Client: My target is a bacterial DUF5615 domain-containing protein: MKILLDECIDRRLAGEIAGHDVKTVEDMRWKGVRNGRLLSLCEKEFDVFITVDQNLPHQQNLAALNIAVLILAAPTNKLSDLKRLVPMILAELPIAKRGRATTIKYP

My starting binder is this nanobody: QLQLVESGGGLVQAGGSLRLSCTASGSALVMGWFRQGPGKEREFVAVIHLIKGITYYVDSVKGRFTISRDNAKNTLYLQMNSLKSEDTAVYYCAAFGEGSVGTPLYWGKGTRVTVSS

In silico complex, binder last:
Amino acid sequence: MKILLDECIDRRLAGEIAGHDVKTVEDMRWKGVRNGRLLSLCEKEFDVFITVDQNLPHQQNLAALNIAVLILAAPTNKLSDLKRLVPMILAELPIAKRGRATTIKYP
Amino acid sequence: QLQLVESGGGLVQAGGSLRLSCTASGSALVMGWFRQGPGKEREFVAVIHLIKGITYYVDSVKGRFTISRDNAKNTLYLQMNSLKSEDTAVYYCAAFGEGSVGTPLYWGKGTRVTVSS
Repeated sequence: MKILLDECIDRRLAGEIAGHDVKTVEDMRWKGVRNGRLLSLCEKEFDVFITVDQNLPHQQNLAALNIAVLILAAPTNKLSDLKRLVPMILAELPIAKRGRATTIKYP
Repeated sequence: QLQLVESGGGLVQAGGSLRLSCTASGSALVMGWFRQGPGKEREFVAVIHLIKGITYYVDSVKGRFTISRDNAKNTLYLQMNSLKSEDTAVYYCAAFGEGSVGTPLYWGKGTRVTVSS
């Protein structure tokens, strides 16, 4: 799948998501683009958008977008904490639904 | 709604093998195994996506553990080979329901695995 990581996510997480084409907002030269426009750009080229912004579903009409959103909910945004979510990210990717947000947190 | 019952835990010597079973009262798209060692947080072990057959394992068990499903018996398995003392834990079966986003909805009660040196 083609995956875009939000700019607040440590880019080294891209290497942990094995078996997928992962790009960052910085790789796309979209740094600083506001969420509404970012999602519009993202849905044209990507299957999944991964962010730590838990407010995104309340601020954006995701149902109108052709993109699946994964929201990472870890204790901190450090790579060590985000890496612990990778197994559940990989489990969710094949079932992630476009136009919806899925929160990924450690049980 | 969905009930999960684990079995197959026990005492085993290092280098040995065990097969854990989890019988489900219904179906789920994604099922997996977690474990909680003494004094540790519950950690992911393995997951299987039942429609696409995609599996994923935590690095510490990759090549040693195999997750599988018998669809006819509605039973999830974890074959654990080359067991190490650090594999000692209570093992939990988990299922991700269709309405659940990103977390297991259903847990079994767990089955204890003890690996002695």

How does it sit on the target?

Consultant: We infer what each change does from predicted complexes, so both structures and outcomes are computed, not measured. Numbering runs sequentially along each chain, with no antibody scheme.

The nanobody lies against a target helix and nearby loops. Its F44, V47 and Y56 cover target P87, L90 and A91, while its H49 and V30 meet target P94 and I95. Binder F34 and W107 rest on target P107, binder T103 touches target K105, and binder E41 forms a salt bridge with target R84.

Client: Binder L29 has no consistent contact, and V30 leans on target I95. If I introduce L29R and V30S, does predicted binding go down?

Consultant: Yes, it drops, and the nanobody can't be placed with confidence. Making two hydrophobic residues polar may weaken packing near target I95, but their effects can't be separated.

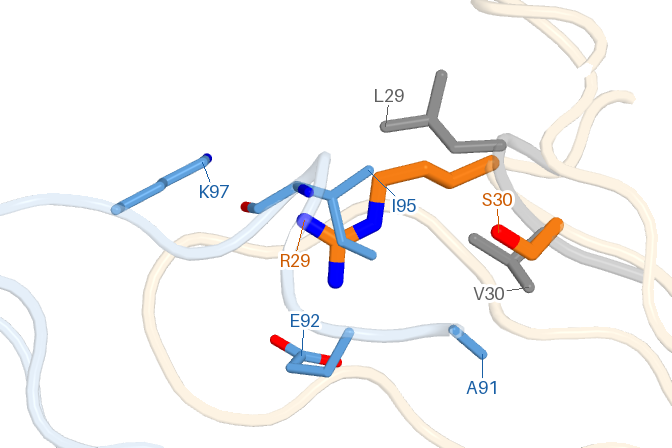
L29R and V30S laid onto the earlier pose, with old side chains gray, new ones orange, and target A91, E92, I95 and K97 blue. These views use one predicted model apiece and draw its polar contacts as dashes; the text follows the consensus of the predictions, so the two can differ.

Client: Binder I54 makes no lasting contact. Would ordering I54T give me a better binder than I have now?

Consultant: No, a worse one is predicted, with no dependable pose. The contacts don't explain that loss.

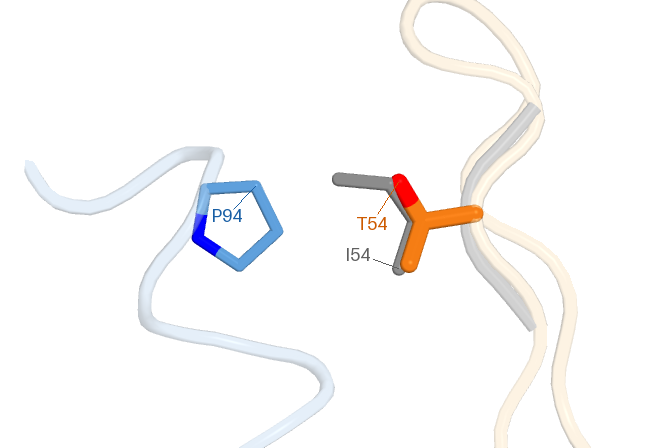
I54T laid onto the earlier pose, with target P94.

Client: Binder P104 just grazes target P107. Would the P104Y design be a stronger or a weaker candidate for binding?

Consultant: Weaker, the prediction suggests, and its placement is uncertain. Proline restricts the backbone, so replacing it may unsettle this version of the loop. The starting design remains the current lead.

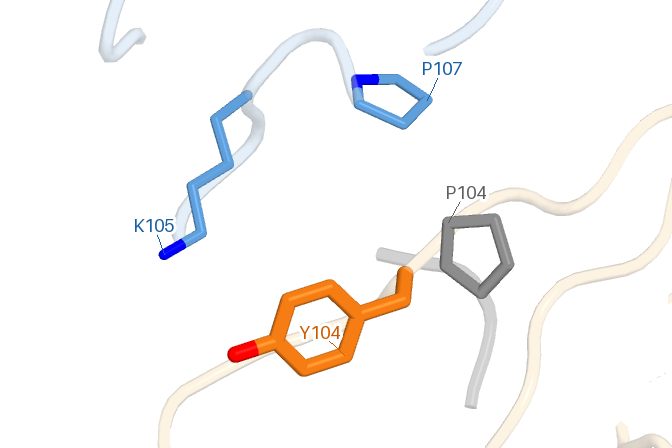
P104Y with target K105 and P107.

Client: Binder V101 brushes target T102 and T103. So if I introduce V101G, does binding go down?

Consultant: No, it's predicted to go up, making this the current lead. G101 lightly touches target E92 and the stretch from T102 to K105. Binder L29, E98 and T103 gain packing against target P94, I95 and P107 respectively, while binder W107 leaves P107. Glycine's small size and flexibility may let the loop settle closer.

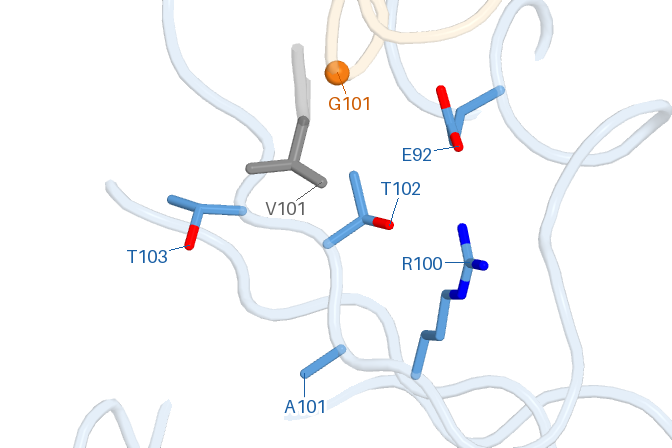
V101G with target E92, R100, A101, T102 and T103.

Client: Binder E98 now rests on target I95, and binder P104 on target P107. Would ordering E98L with P104E give me a better binder?

Consultant: No, expect a worse one, with no reliable pose. Trading a rigid proline for a charged residue may disturb the loop, though either change could be responsible.

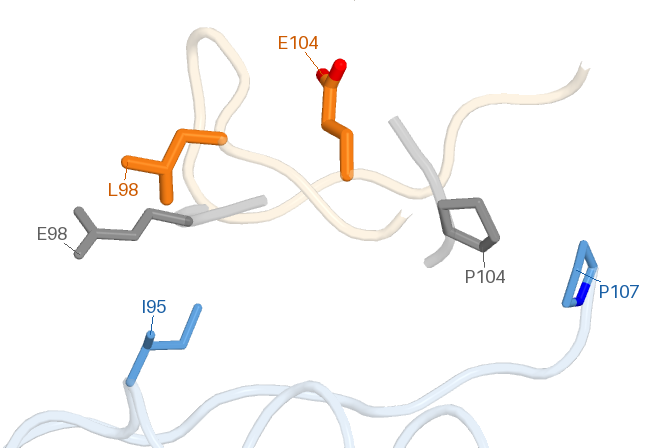
E98L and P104E with target I95 and P107.

Client: Binder H49 lies against target P94. Would H49V make a stronger or a weaker candidate?

Consultant: Stronger, going by the prediction, so it joins V101G in the current lead. V49 meets target L90, and binder F34 gains target M88, although binder L29 loses target P94. A compact, nonpolar valine plausibly suits that leucine better than histidine does.

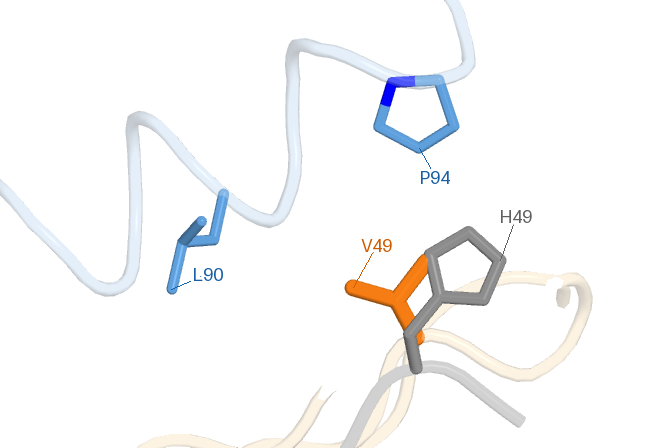
H49V with target L90 and P94.

Client: Binder T103 sits against target P107. If I introduce T103L, does binding go down?

Consultant: No, predicted binding rises sharply, and this becomes the current lead. L103 keeps that contact, binder Y56 reaches target E16, and binder G101 makes a backbone hydrogen bond to target E92. Binder F34 loses target M88 and P107, and binder F44 loses its backbone hydrogen bond to target Y106. Leucine's larger hydrophobic surface may seat the loop better.

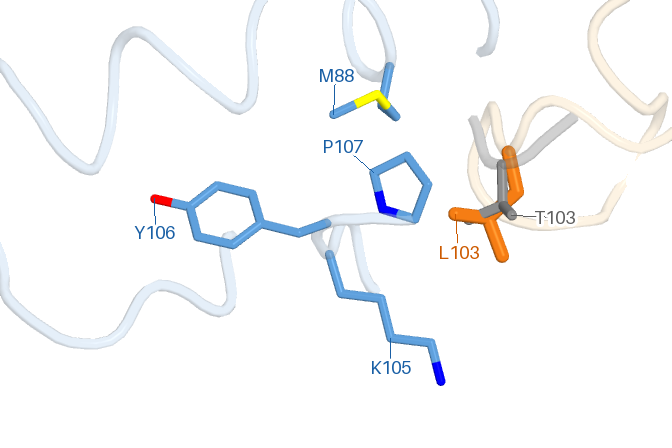
T103L with target M88, K105, Y106 and P107.

Client: Binder K52 skims target M1, and binder P104 rests on target P107. Would ordering K52T with P104Y give me a better binder?

Consultant: Yes, a better one is predicted, and both enter the current lead. Neither new residue keeps a regular contact, but the pose shifts. Binder F34 gains target Y106 and P107, and binder E41 regains its salt bridge with target R84. Binder Y56 leaves target L90, and binder G101 and G102 lose backbone hydrogen bonds to target E92. The benefit looks indirect and can't be assigned to either change. P104Y alone hurts the starting design, so context seems to matter.

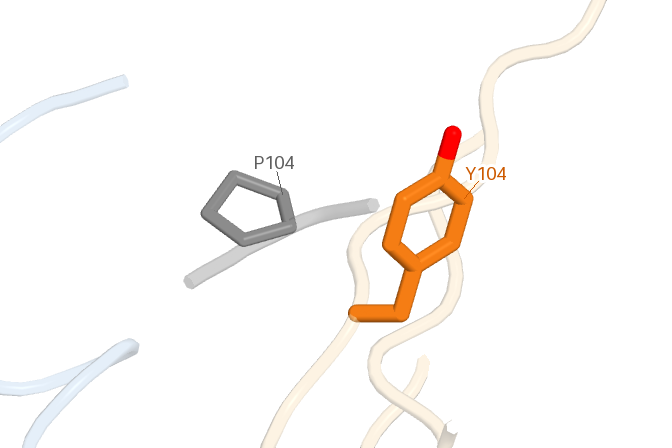
P104Y with the old binder laid onto the new pose and no target residue close enough to draw.

Client: Binder V49 touches target L90, and binder L103 now nestles against target A91, E92 and I95. Would V49M with L103D be stronger or weaker?

Consultant: Much weaker, by prediction. M49 still reaches L90, but D103 has no stable contact, and binder E98 loses target I95. I suspect aspartate fits poorly on a hydrophobic patch beside the target's acidic E92, though methionine may contribute.

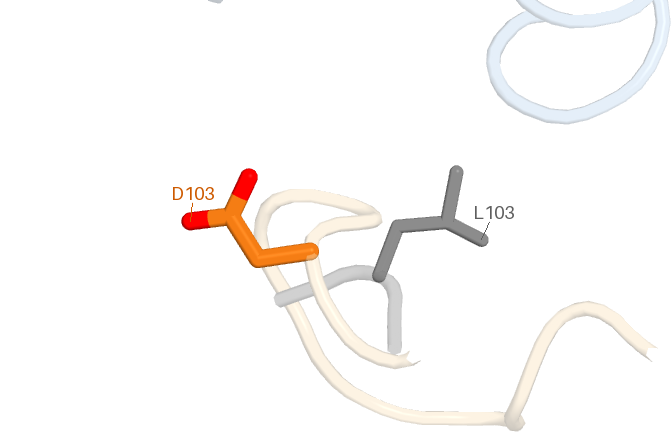
L103D with the old binder laid onto the new pose and no target residue within drawing range.

Client: Binder V30 now meets target A91, and binder E98 meets target I95. If I introduce V30G and E98L, does binding go down?

Consultant: Yes, it's expected to drop. G30 loses its hold and L98 only grazes I95. Binder I51 and I54 gain contacts, but binder F34 and R42 lose theirs with target Y106. Removing valine's packing may be the cost, although this pair doesn't isolate it.

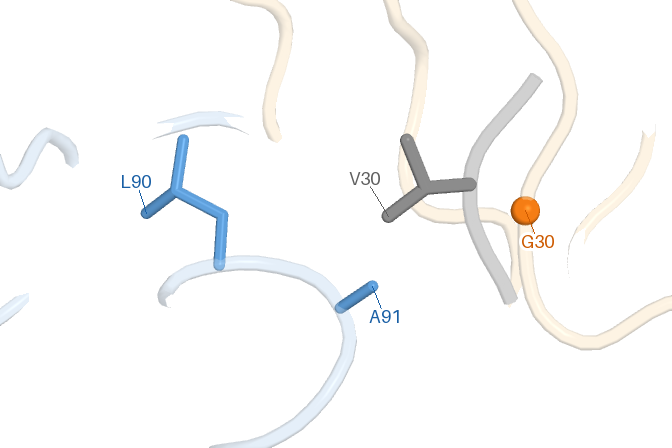
V30G with target L90 and A91.

Client: In the current lead, binder I54 lies against target A18. Would ordering I54D give me a better binder?

Consultant: No, a far worse one is predicted, with no trustworthy placement. Aspartate probably gives up a hydrophobic contact while bringing a charge that is costly to shield from water.

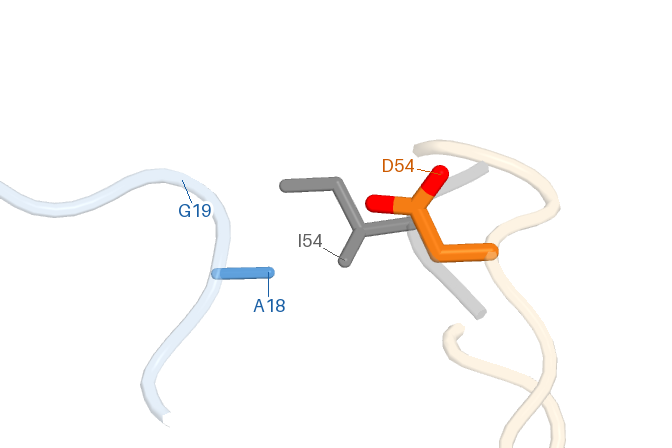
I54D with target A18 and G19.

Client: Binder F96 covers target M88 and A91. Would F96N be a stronger or a weaker candidate?

Consultant: Far weaker, as modelled. N96 scarcely reaches A91, and the nanobody shifts. New hydrogen bonds form elsewhere, but binder F34 loses target Y106 and P107. A small polar amide likely can't replace the ring's broad nonpolar surface.

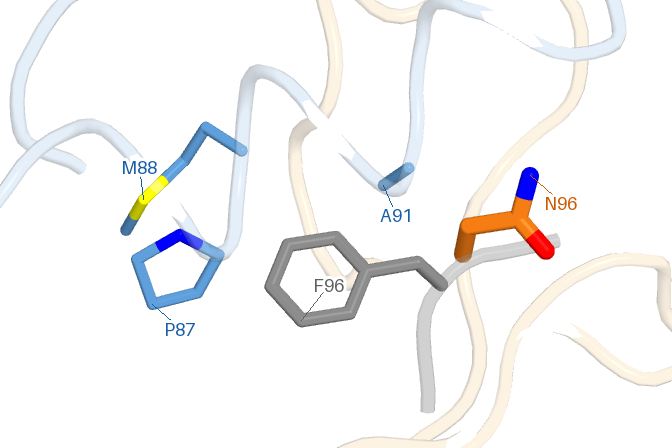
F96N with target P87, M88 and A91.

Client: Back to binder E98, which leans on target I95. If I introduce E98W, does binding go down?

Consultant: Yes, predicted binding falls steeply, and no convincing pose emerges. Tryptophan may simply be too bulky here.

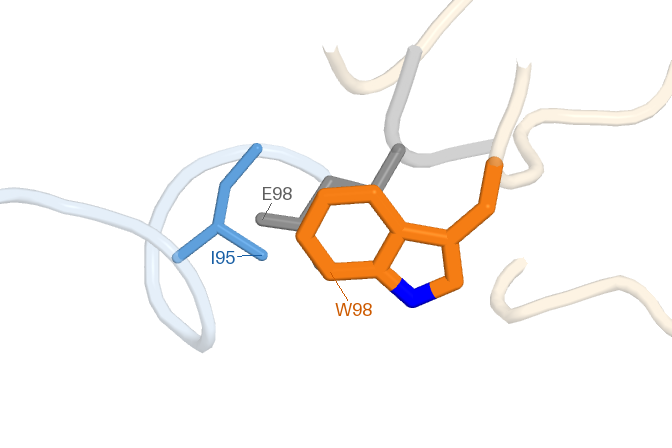
E98W laid onto the earlier pose, with target I95.

Client: Binder V49 contacts target L90, and binder I54 contacts target A18. Would ordering V49D with I54Q improve on the current lead?

Consultant: No, expect a much worse binder, with its position unresolved. Both changes put polar groups at nonpolar contacts, a likely penalty, but their shares are unknown.

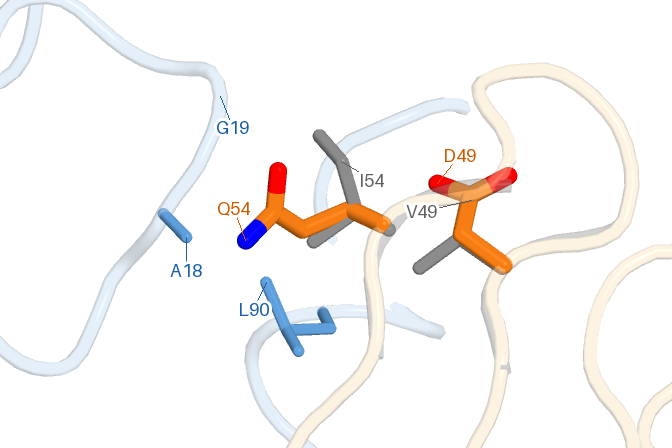
V49D and I54Q laid onto the earlier pose, with target A18, G19 and L90.

Client: What about F96L, where the binder's ring lies over target M88 and A91? Stronger or weaker?

Consultant: Much weaker, the prediction indicates. L96 keeps M88 but loses A91. Binder I54 and Y56 gain packing, yet the salt bridge to target R84 and binder R42's backbone hydrogen bond to target Y106 disappear. Hydrophobicity alone seems insufficient, so the ring's size or flatness probably matters.

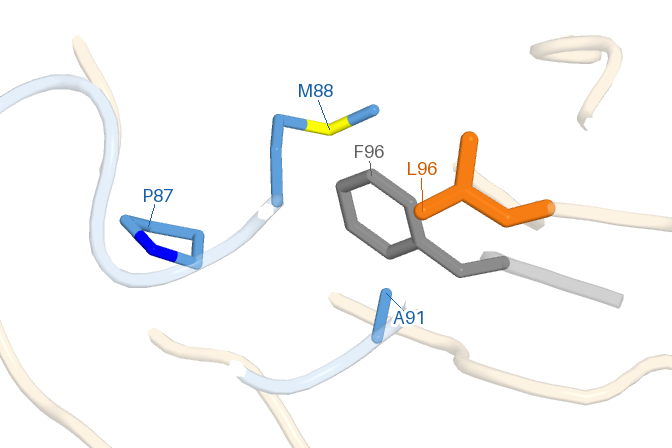
F96L with target P87, M88 and A91.

Client: And if I introduce E98V, where the binder's glutamate meets target I95, does binding go down?

Consultant: No, predicted binding holds about steady, and the current lead stays. V98 only brushes I95, suggesting that neither glutamate's charge nor its closer packing is essential.

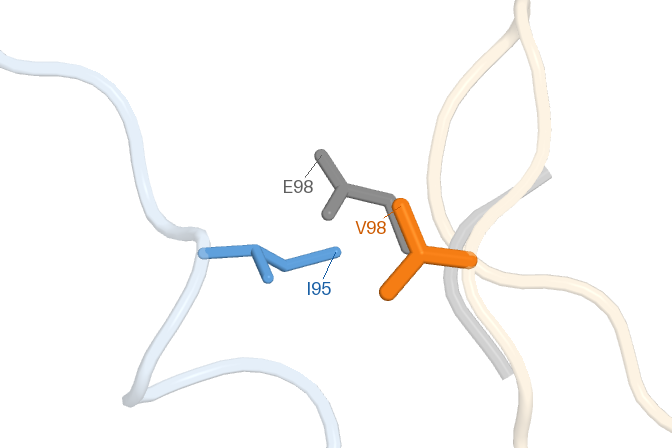
E98V with target I95.

Client: Would ordering F96W, replacing the binder's ring on target M88 and A91, give me a better binder?

Consultant: No, a worse one is predicted. W96 keeps A91 but loses M88, and binder V49 comes off target L90. The setback is smaller than with asparagine or leucine, so an aromatic ring may help, with phenylalanine fitting best.

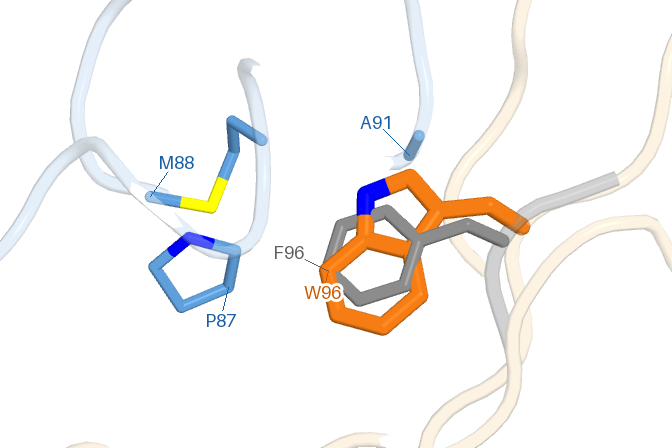
F96W with target P87, M88 and A91.

Client: Which design comes out best overall?

Consultant: The one carrying H49V, K52T, V101G, T103L and P104Y. It has a confidently modelled interface and is predicted to bind far better than the start.

Its sequence is: QLQLVESGGGLVQAGGSLRLSCTASGSALVMGWFRQGPGKEREFVAVIVLITGITYYVDSVKGRFTISRDNAKNTLYLQMNSLKSEDTAVYYCAAFGEGSGGLYLYWGKGTRVTVSS

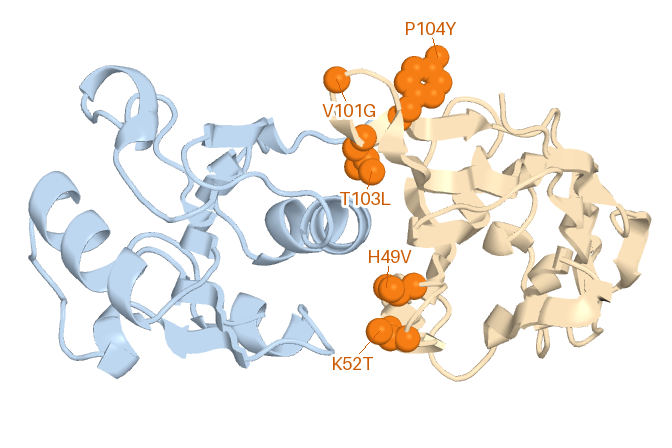
The whole final complex, with the target pale blue, the binder pale orange, and side chains that differ from the start as orange spheres.

Client: So what does this target want from a binder?

Consultant: The predictions favor well-fitted hydrophobic side chains along the target's surface from P87 to I95. On the binder, that means phenylalanine at 96 against target M88 and A91, leucine at 103 against target A91, E92 and I95, and valine at 49 against target L90. They also favor isoleucine at 54 beside target A18, and glycine at 101.

Around that core, binder F34, L105 and W107 gather on target P107, while binder F44, V47 and Y56 cover target P87. Binder Y56 hydrogen-bonds to target E16, and binder E41 and D59 form salt bridges with target R84 and K83. No design varies these supporting residues, so their importance is inferred from contacts alone.

The predictions argue against polar replacements at binder 54 and 96 and, on the weaker evidence of paired changes, against aspartate at 49 or 103 and shrinking V30. They disfavor extra bulk in places too: position 98 accepts glutamate or valine but not tryptophan, and position 96 prefers phenylalanine to both the smaller leucine and the larger tryptophan.